Variants of a 77-residue minibinder against Protein RnfH

The target is Protein RnfH, a small bacterial protein; the chain used here may be only one domain of it.

Target sequence: MSAHLTVQVCYALPGEQTLIQLQLPPGVTLRQAIDASGVLTRHPEIDLTKHKTGVYGKLKPLDAVLADHDRVEIYRPLIVDPKLARQRRVEKSRQEGSVEGRKWLPKDSR

The site has three parts. Its center is a stretch from Arg71 to Pro82, where charged residues (Arg71, Glu73, Arg76) alternate with greasy ones (Leu78, Val80). On one side is a loop holding Lys52, Tyr56, Gly57 and Lys58. On the other is a helix rich in positive charge, with Arg86, Arg88, Arg89 and Lys92. Ala12 and Gln17 lie at the edge.

Starting binder: PRLTFKVRGPAEAISALPYGDGEEAEIEYDEKNDTYEMTVVIESDDLEDVDAEDIAEMIREQFGNPDGLEIEVTIEN

The binder lays two helices, parts of three strands and the connecting loops over this surface. Structures and binding effects alike are a prediction model's reasonable guesses; nothing here was measured. Each variant below was compared with the current lead, the best design so far.

Trial 1. The swap was D34E, on strand 3 of the binder. Asp34 formed a salt bridge with target Arg71. With glutamate there, computed binding went down, and the starting design stayed the current lead. Glu34 kept the negative charge but held no steady contact with the target. The longer side chain probably suited this spot less well, since charge alone did not preserve the pairing.

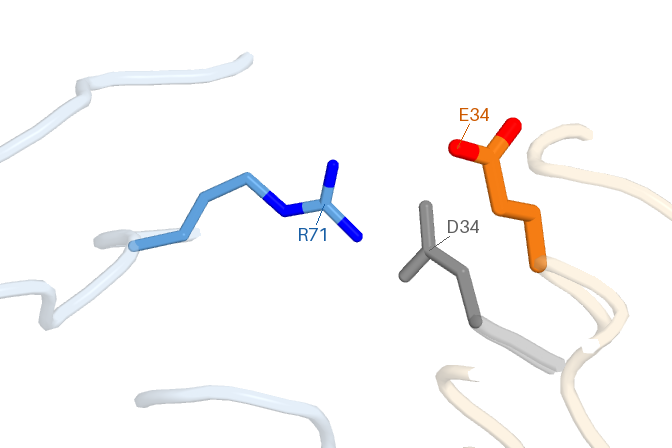
Close-up of D34E with target Arg71; the old side chain is gray, the new one orange and the target blue. Only one of the repeated predictions is pictured each time, with dashes for its possible hydrogen bonds; the text goes by what most predictions agree on, which may be fewer bonds.

Trial 2. This variant carried A11E + D54E + E61I. Ala11, on helix 1, only brushed target Cys10 and Gln17. On helix 2, Asp54 lay against Arg89, and Glu61 made a salt bridge with Arg88. The variant was predicted to bind far more weakly, so the lead did not change. The model gave no placement reliable enough to compare contacts. E61I removed a negative charge facing Arg88, a plausible cost, but the three swaps cannot be separated.

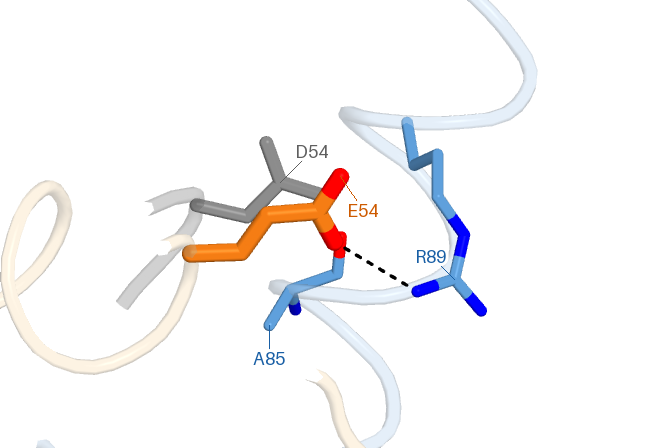
Close-up of D54E, with target Ala85 and Arg89.

Trial 3. Four swaps came together: P18Y + Y19P + Y29H + M58L. In the loop after helix 1, Pro18 touched Leu78 and its backbone hydrogen-bonded to Lys52, while Tyr19 packed around Lys52 and Arg76 and its side chain hydrogen-bonded to the backbone of Lys52 and Tyr75. Tyr29, on strand 2, lay on Tyr56; Met58, on helix 2, covered Leu84, Ala85 and Arg88. Computed binding went up, and this variant became the current lead. Tyr18 now packed on Lys52, Leu59 and Tyr75, with backbone pairing to Arg76 and Leu78, and the backbone of Pro19 took over the bond to Lys52. His29 and Leu58 kept the contacts of the residues they replaced. The relocated aromatic ring may have helped, though the gain belongs to the set.

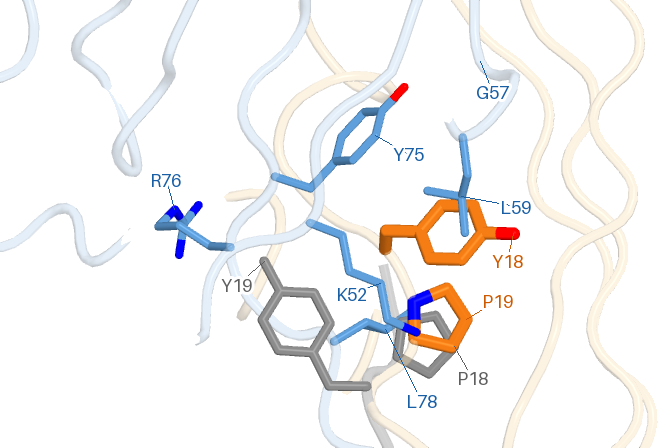
Close-up of P18Y and Y19P, with target Lys52, Gly57, Leu59, Tyr75, Arg76 and Leu78.

Trial 4. The next variant was L3P + L47I + D54E + L58E. Leu3, on strand 1, touched Val80, and Leu47, in the loop before helix 2, touched Pro82. Asp54 bridged to Arg89 and Lys92, and Leu58 packed on Leu84, Ala85 and Arg88. A large drop in computed binding followed, and the lead stood. Pro3 and Ile47 lost their contacts, and Glu54 touched Arg86 and Arg89 without a salt bridge. Glu58 did pair with Arg88, but gave up its contact with Leu84. Trading greasy contact for charge there may have been a poor bargain.

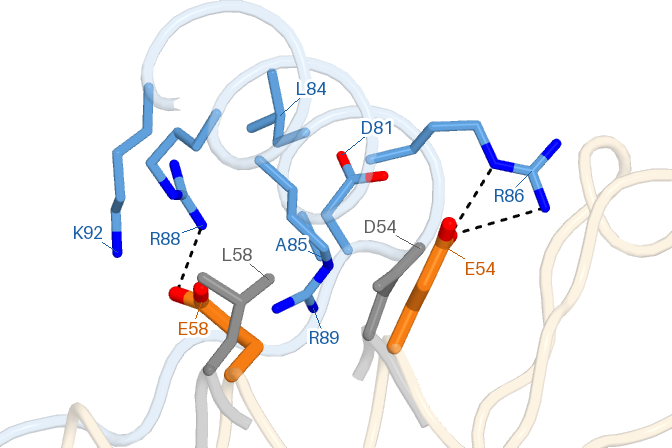
Close-up of D54E and L58E, with target Asp81, Leu84, Ala85, Arg86, Arg88, Arg89 and Lys92.

Trial 5. Here the swaps were A16M + Y36N + I55L + F63W. Ala16, on helix 1, met Arg76 through its backbone. Tyr36, on strand 3, packed on Tyr56, Gly57 and Glu73 and hydrogen-bonded to Arg71 and Glu73. On helix 2, Ile55 covered Val80 and Ala85, and Phe63 grazed Leu78. The variant was predicted to bind much more weakly and was dropped. Met16 and Trp63 gained packing and Leu55 kept its own, but Asn36 touched nothing steadily. Losing the aromatic ring at 36 is the likeliest cost, though not an isolated one.

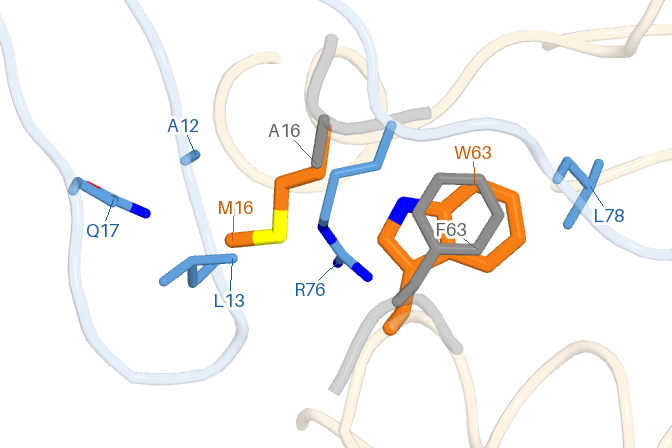
Close-up of A16M and F63W, with target Ala12, Leu13, Gln17, Arg76 and Leu78.

Trial 6. This time A16G + Y18R + Y36R + I55M were made together. Ala16, Tyr36 and Ile55 had the roles just described, and Tyr18 lay on Lys52, Leu59 and Tyr75. Computed binding went down, leaving the lead in place. Gly16 and Met55 kept their contacts. Arg18 reached the backbone of Gly57 but left Lys52, and Arg36 bridged to Glu73 while losing Arg71. Adding positive charge near Lys52 and Arg71 may have worked against the variant.

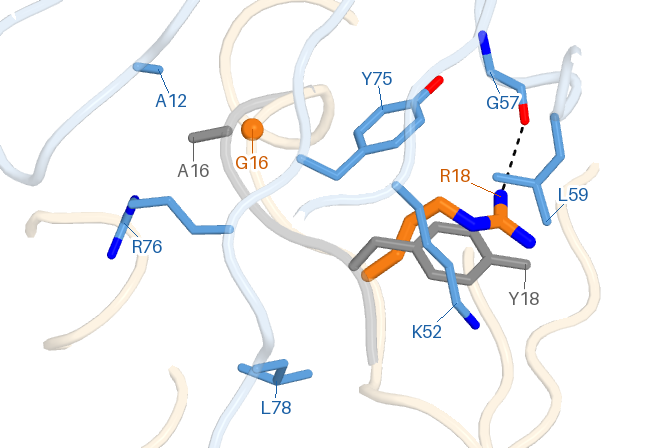
Close-up of Y18R and A16G, with target Ala12, Lys52, Gly57, Leu59, Tyr75, Arg76 and Leu78.

Trial 7. The swaps were A11I + D46Q + L58K. Ala11 now only grazed Arg71. Asp46, in the loop before helix 2, held Arg86 by a salt bridge and a backbone hydrogen bond, and Leu58 packed on Leu84, Ala85 and Arg88. Binding was computed to be far weaker, and the lead stayed. Ile11 gained packing on Arg71 and Glu73, but Gln46 moved to Pro82 and Lys83, and Lys58 scarcely met Leu84. Placing a positive side chain near Arg88 was probably unfavorable.

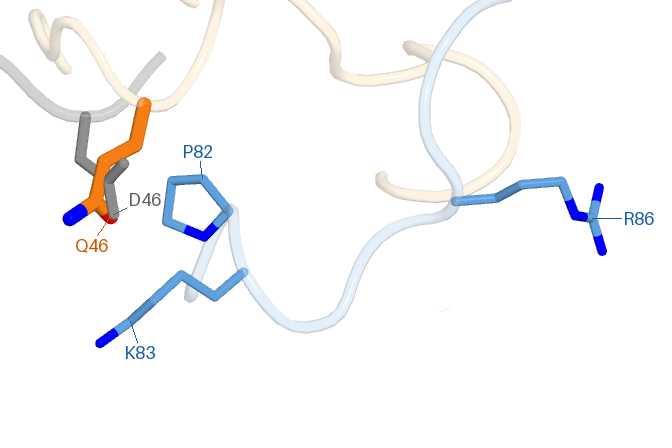
Close-up of D46Q, with target Pro82, Lys83 and Arg86.

Trial 8. D46E was tried alone. Asp46 still made both its salt bridge and its backbone bond to Arg86. Computed binding was essentially unchanged, so the swap was not carried forward. Glu46 packed on Pro82 and kept the backbone bond, but not the salt bridge. The surviving bond and the new packing may have offset that loss.

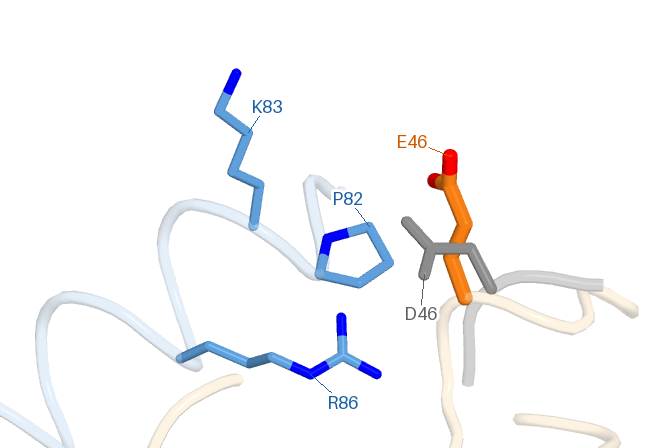
Close-up of D46E, with target Pro82, Lys83 and Arg86.

Trial 9. The single swap A13I was on helix 1, where Ala13 had no steady contact with the target. The variant was predicted to bind more tightly and became the current lead. Ile13 made only a faint contact with Gln17. A larger greasy side chain might help in ways other than direct contact, but the contacts themselves do not explain the gain.

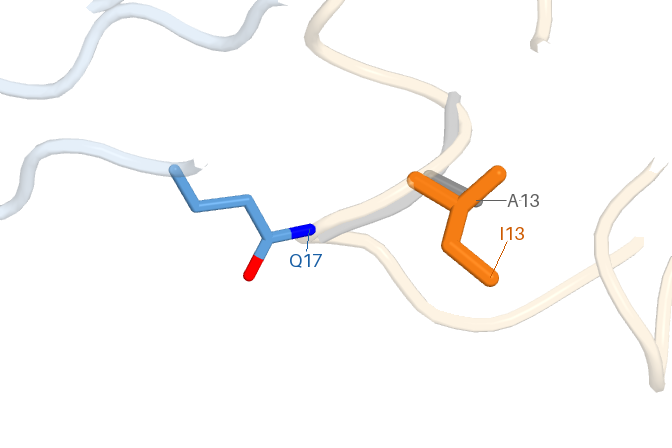
Close-up of A13I, with target Gln17.

Trial 10. Next came F5W + E48Q + D54E + Q62M. Phe5, on strand 1, packed on Leu78 and Val80. Glu48, in the loop before helix 2, used its backbone to bond Arg86. Asp54 bridged to Arg89, and Gln62, on helix 2, packed on Leu78 and Ile79 and hydrogen-bonded to the backbone of Ile79. Computed binding fell steeply, and the lead held. Most contacts survived; the clear loss was the side-chain bond from position 62, which methionine cannot make. That seems a small change for so large a drop.

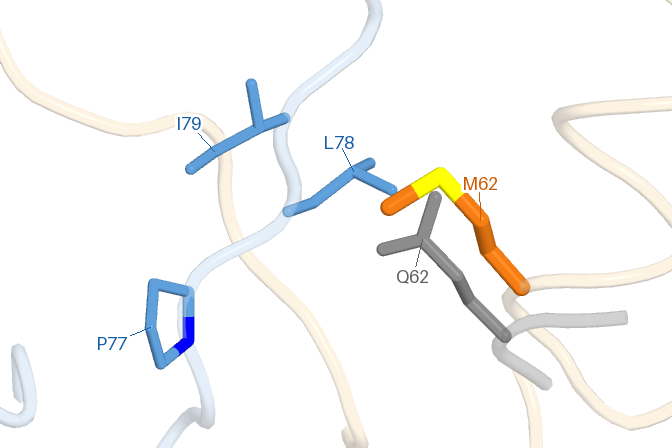
Close-up of Q62M, with target Pro77, Leu78 and Ile79.

Trial 11. This variant combined A11N + E12I + I42M + L58M. Ala11 grazed Arg71, and Glu12 packed on Gln17 and bonded to it through its backbone. Ile42, on strand 3, lay on Val80, and Leu58 on Leu84. It was predicted to bind much more weakly, and the lead remained. Ile12 lost the backbone bond, Asn11 and Met42 matched their predecessors, and Met58 even gained contact with Ala85 and Arg88. The contacts give no clear reason for the size of the fall.

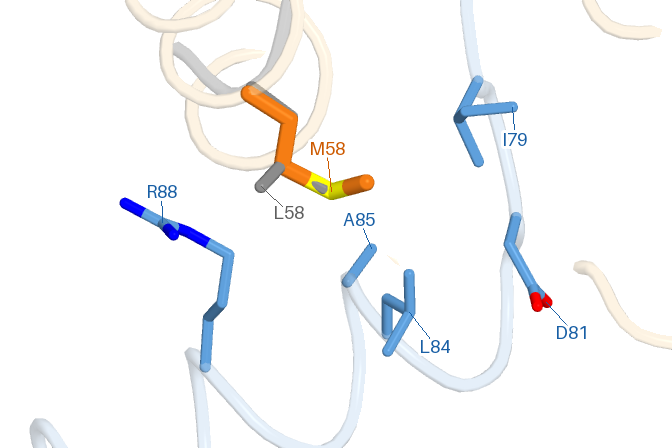
Close-up of L58M, with target Ile79, Asp81, Leu84, Ala85 and Arg88.

Trial 12. S15A was made alone on helix 1, where Ser15 packed on Glu73. Computed binding barely moved, and the lead was kept. Ala15 packed on Glu73 as well. The serine hydroxyl made no hydrogen bond to the target in the lead, so little was probably lost with it.

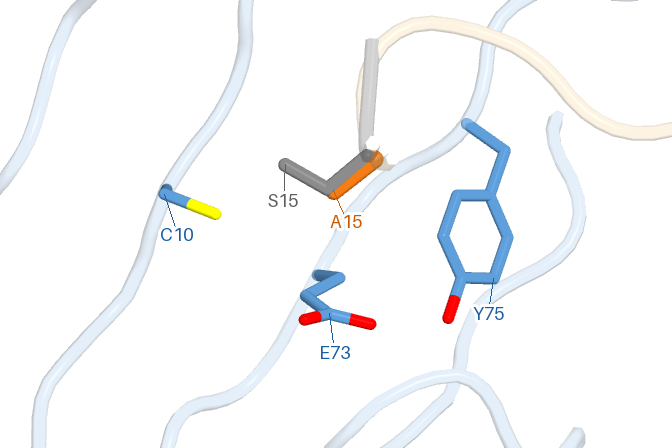
Close-up of S15A, with target Cys10, Glu73 and Tyr75.

Trial 13. G20P was also made alone, in the loop after helix 1. The backbone of Gly20 hydrogen-bonded to Lys52. The result was a near tie in computed binding, so the lead stayed as it was. Pro20 lost that bond but packed on Ile79, while the neighboring Asp21 formed a salt bridge with Lys52. These gains may have balanced the loss.

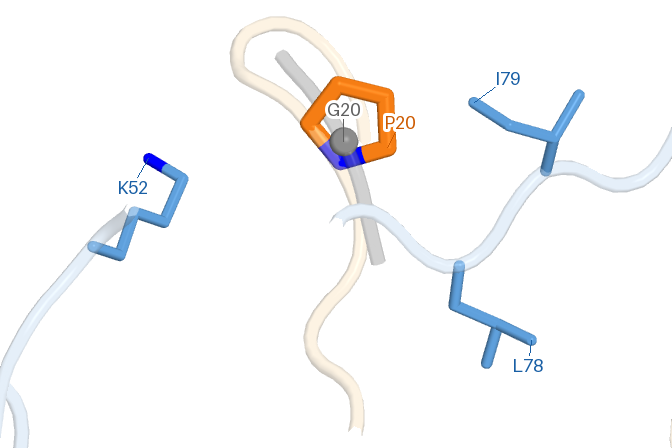
Close-up of G20P, with target Lys52, Leu78 and Ile79.

Trial 14. The swaps were L17G + P19D + I27Y + E48D. Leu17, at the end of helix 1, packed on Arg76 and Leu78. The backbones of Pro19, Ile27 and Glu48 bonded to Lys52, Lys58 and Arg86 in turn, and Ile27, on strand 2, also packed on Gly57. Binding was computed to be far weaker, and the lead survived. Gly17 made only faint contacts, and Tyr27 lost its backbone bond. Asp19 gained a salt bridge with Lys52, and Asp48 kept its bond. Losing the greasy side chain at 17 is one likely cost.

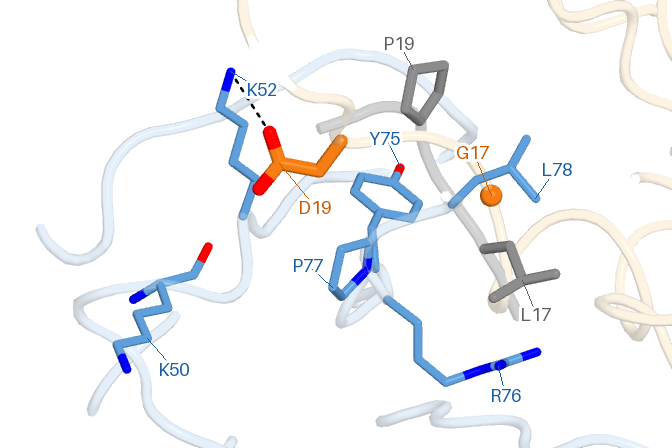
Close-up of L17G and P19D, with target Lys50, Lys52, Tyr75, Arg76, Pro77 and Leu78.

Trial 15. S15A + L17A + D46E were combined. Ser15 packed on Glu73, Leu17 on Arg76 and Leu78, and Asp46 held Arg86 by salt bridge and backbone. The variant was predicted to bind more weakly, so the lead was unchanged. Ala17 kept Leu78 but lost Arg76. Since S15A and D46E had each been neutral alone, suspicion falls on the smaller side chain at 17, though an effect of the combination cannot be excluded.

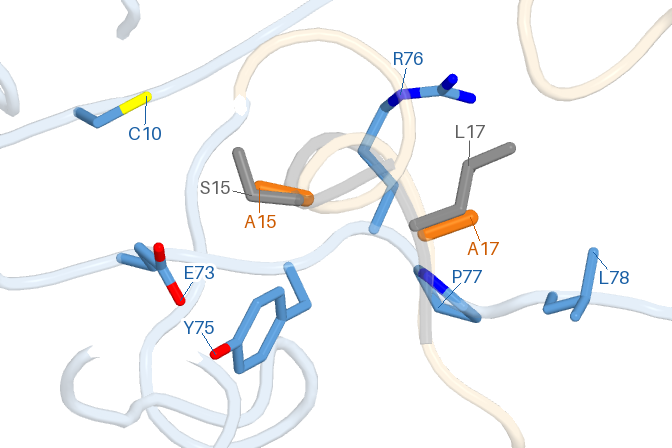
Close-up of L17A and S15A, with target Cys10, Glu73, Tyr75, Arg76, Pro77 and Leu78.

Trial 16. L17E tested the same position alone, replacing the leucine that packed on Arg76 and Leu78. Computed binding went down sharply, and the lead stayed. Glu17 kept both contacts and added a salt bridge with Arg76. That bridge evidently did not compensate in the model, perhaps because a charged group sits poorly against greasy Leu78.

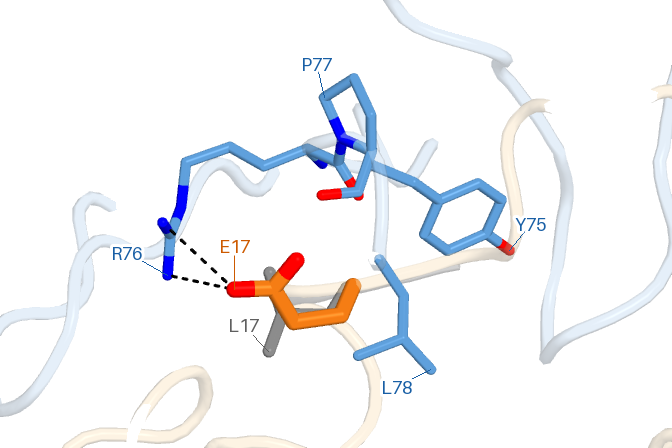
Close-up of L17E, with target Tyr75, Arg76, Pro77 and Leu78.

Trial 17. G20P returned with I27V and E48R. Gly20, Ile27 and Glu48 bonded through their backbones to Lys52, Lys58 and Arg86, and Ile27 packed on Gly57. Computed binding went up, and the variant became the current lead. Val27 and Arg48 kept their predecessors' contacts, and Asp21 again bridged to Lys52. Because G20P alone had been neutral, the gain probably needed I27V, E48R or the combination; the contacts do not say which.

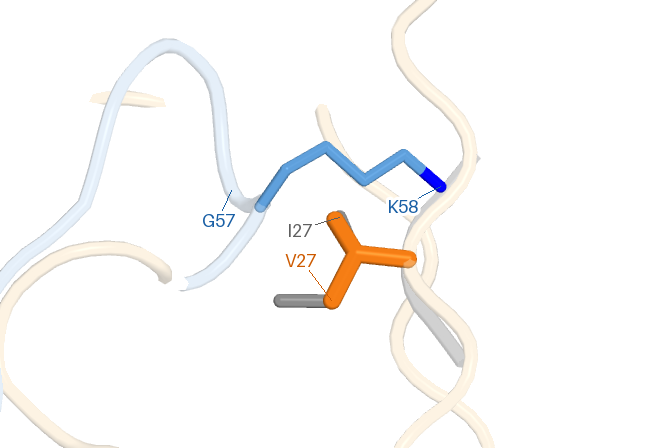
Close-up of I27V, with target Gly57 and Lys58.

Trial 18. L3E was made alone on strand 1, where Leu3 barely reached Val80. Predicted binding stayed level, and the lead was retained. Glu3 had no steady contact, and Phe5 lost its packing on Leu78 and Val80, but Val40 now covered Val80 and Ile42 reached Pro82. Those replacements may have evened things out.

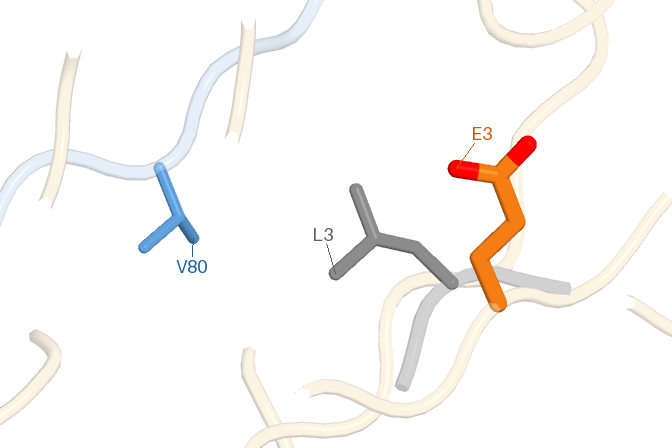
Close-up of L3E, with target Val80.

Trial 19. F5L was also made alone on strand 1; Phe5 packed on Leu78 and Val80. No real difference in computed binding resulted, and the lead was kept. Leu5 touched both residues only lightly, while Ile59, on helix 2, gained contact with Leu78. Another greasy residue may thus have covered for the smaller side chain.

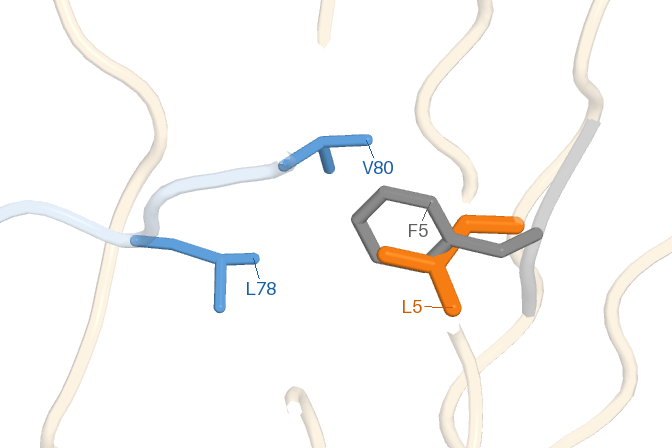
Close-up of F5L, with target Leu78 and Val80.

The best design overall was the variant from trial 17, predicted to bind far more tightly than the starting binder.

Final binder sequence: PRLTFKVRGPAEIISALYPPDGEEAEVEHDEKNDTYEMTVVIESDDLRDVDAEDIAELIREQFGNPDGLEIEVTIEN

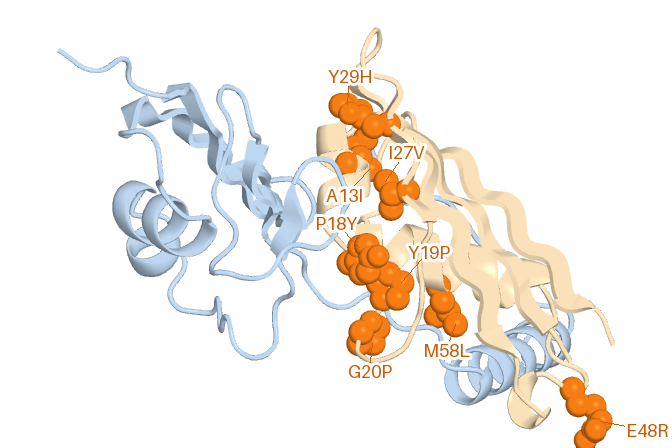
The whole final complex, with the target pale blue, the binder pale orange and the side chains that differ from the start as orange spheres.

What this target wants from a binder, as far as the predictions go, is a greasy center with negative charge around it. Position 17 is the clearest case: they favor leucine against Arg76 and Leu78, and disfavor glutamate even with a salt bridge. Alanine and glycine also fared badly there, though only in combinations. Asp34 is favored opposite Arg71, and glutamate is not an equal substitute.

Other preferences are less certain because swaps came together. Tyrosine at 36 and at 18, a greasy residue at 58 and aspartate at 54 all belong to the best design, and every variant that replaced one of them there was predicted to be weaker. Toward the target's arginine-rich helix, acidic residues such as Asp51, Asp54, Glu57 and Glu61 are sensible, and added positive charge facing Arg88 is best avoided. Arg48 is no contradiction, since its recorded contact is through the backbone.

Isoleucine at 13 is favored, for reasons the contacts do not show. Some positions look tolerant: serine or alanine at 15, aspartate or glutamate at 46, leucine or glutamate at 3, and phenylalanine or leucine at 5.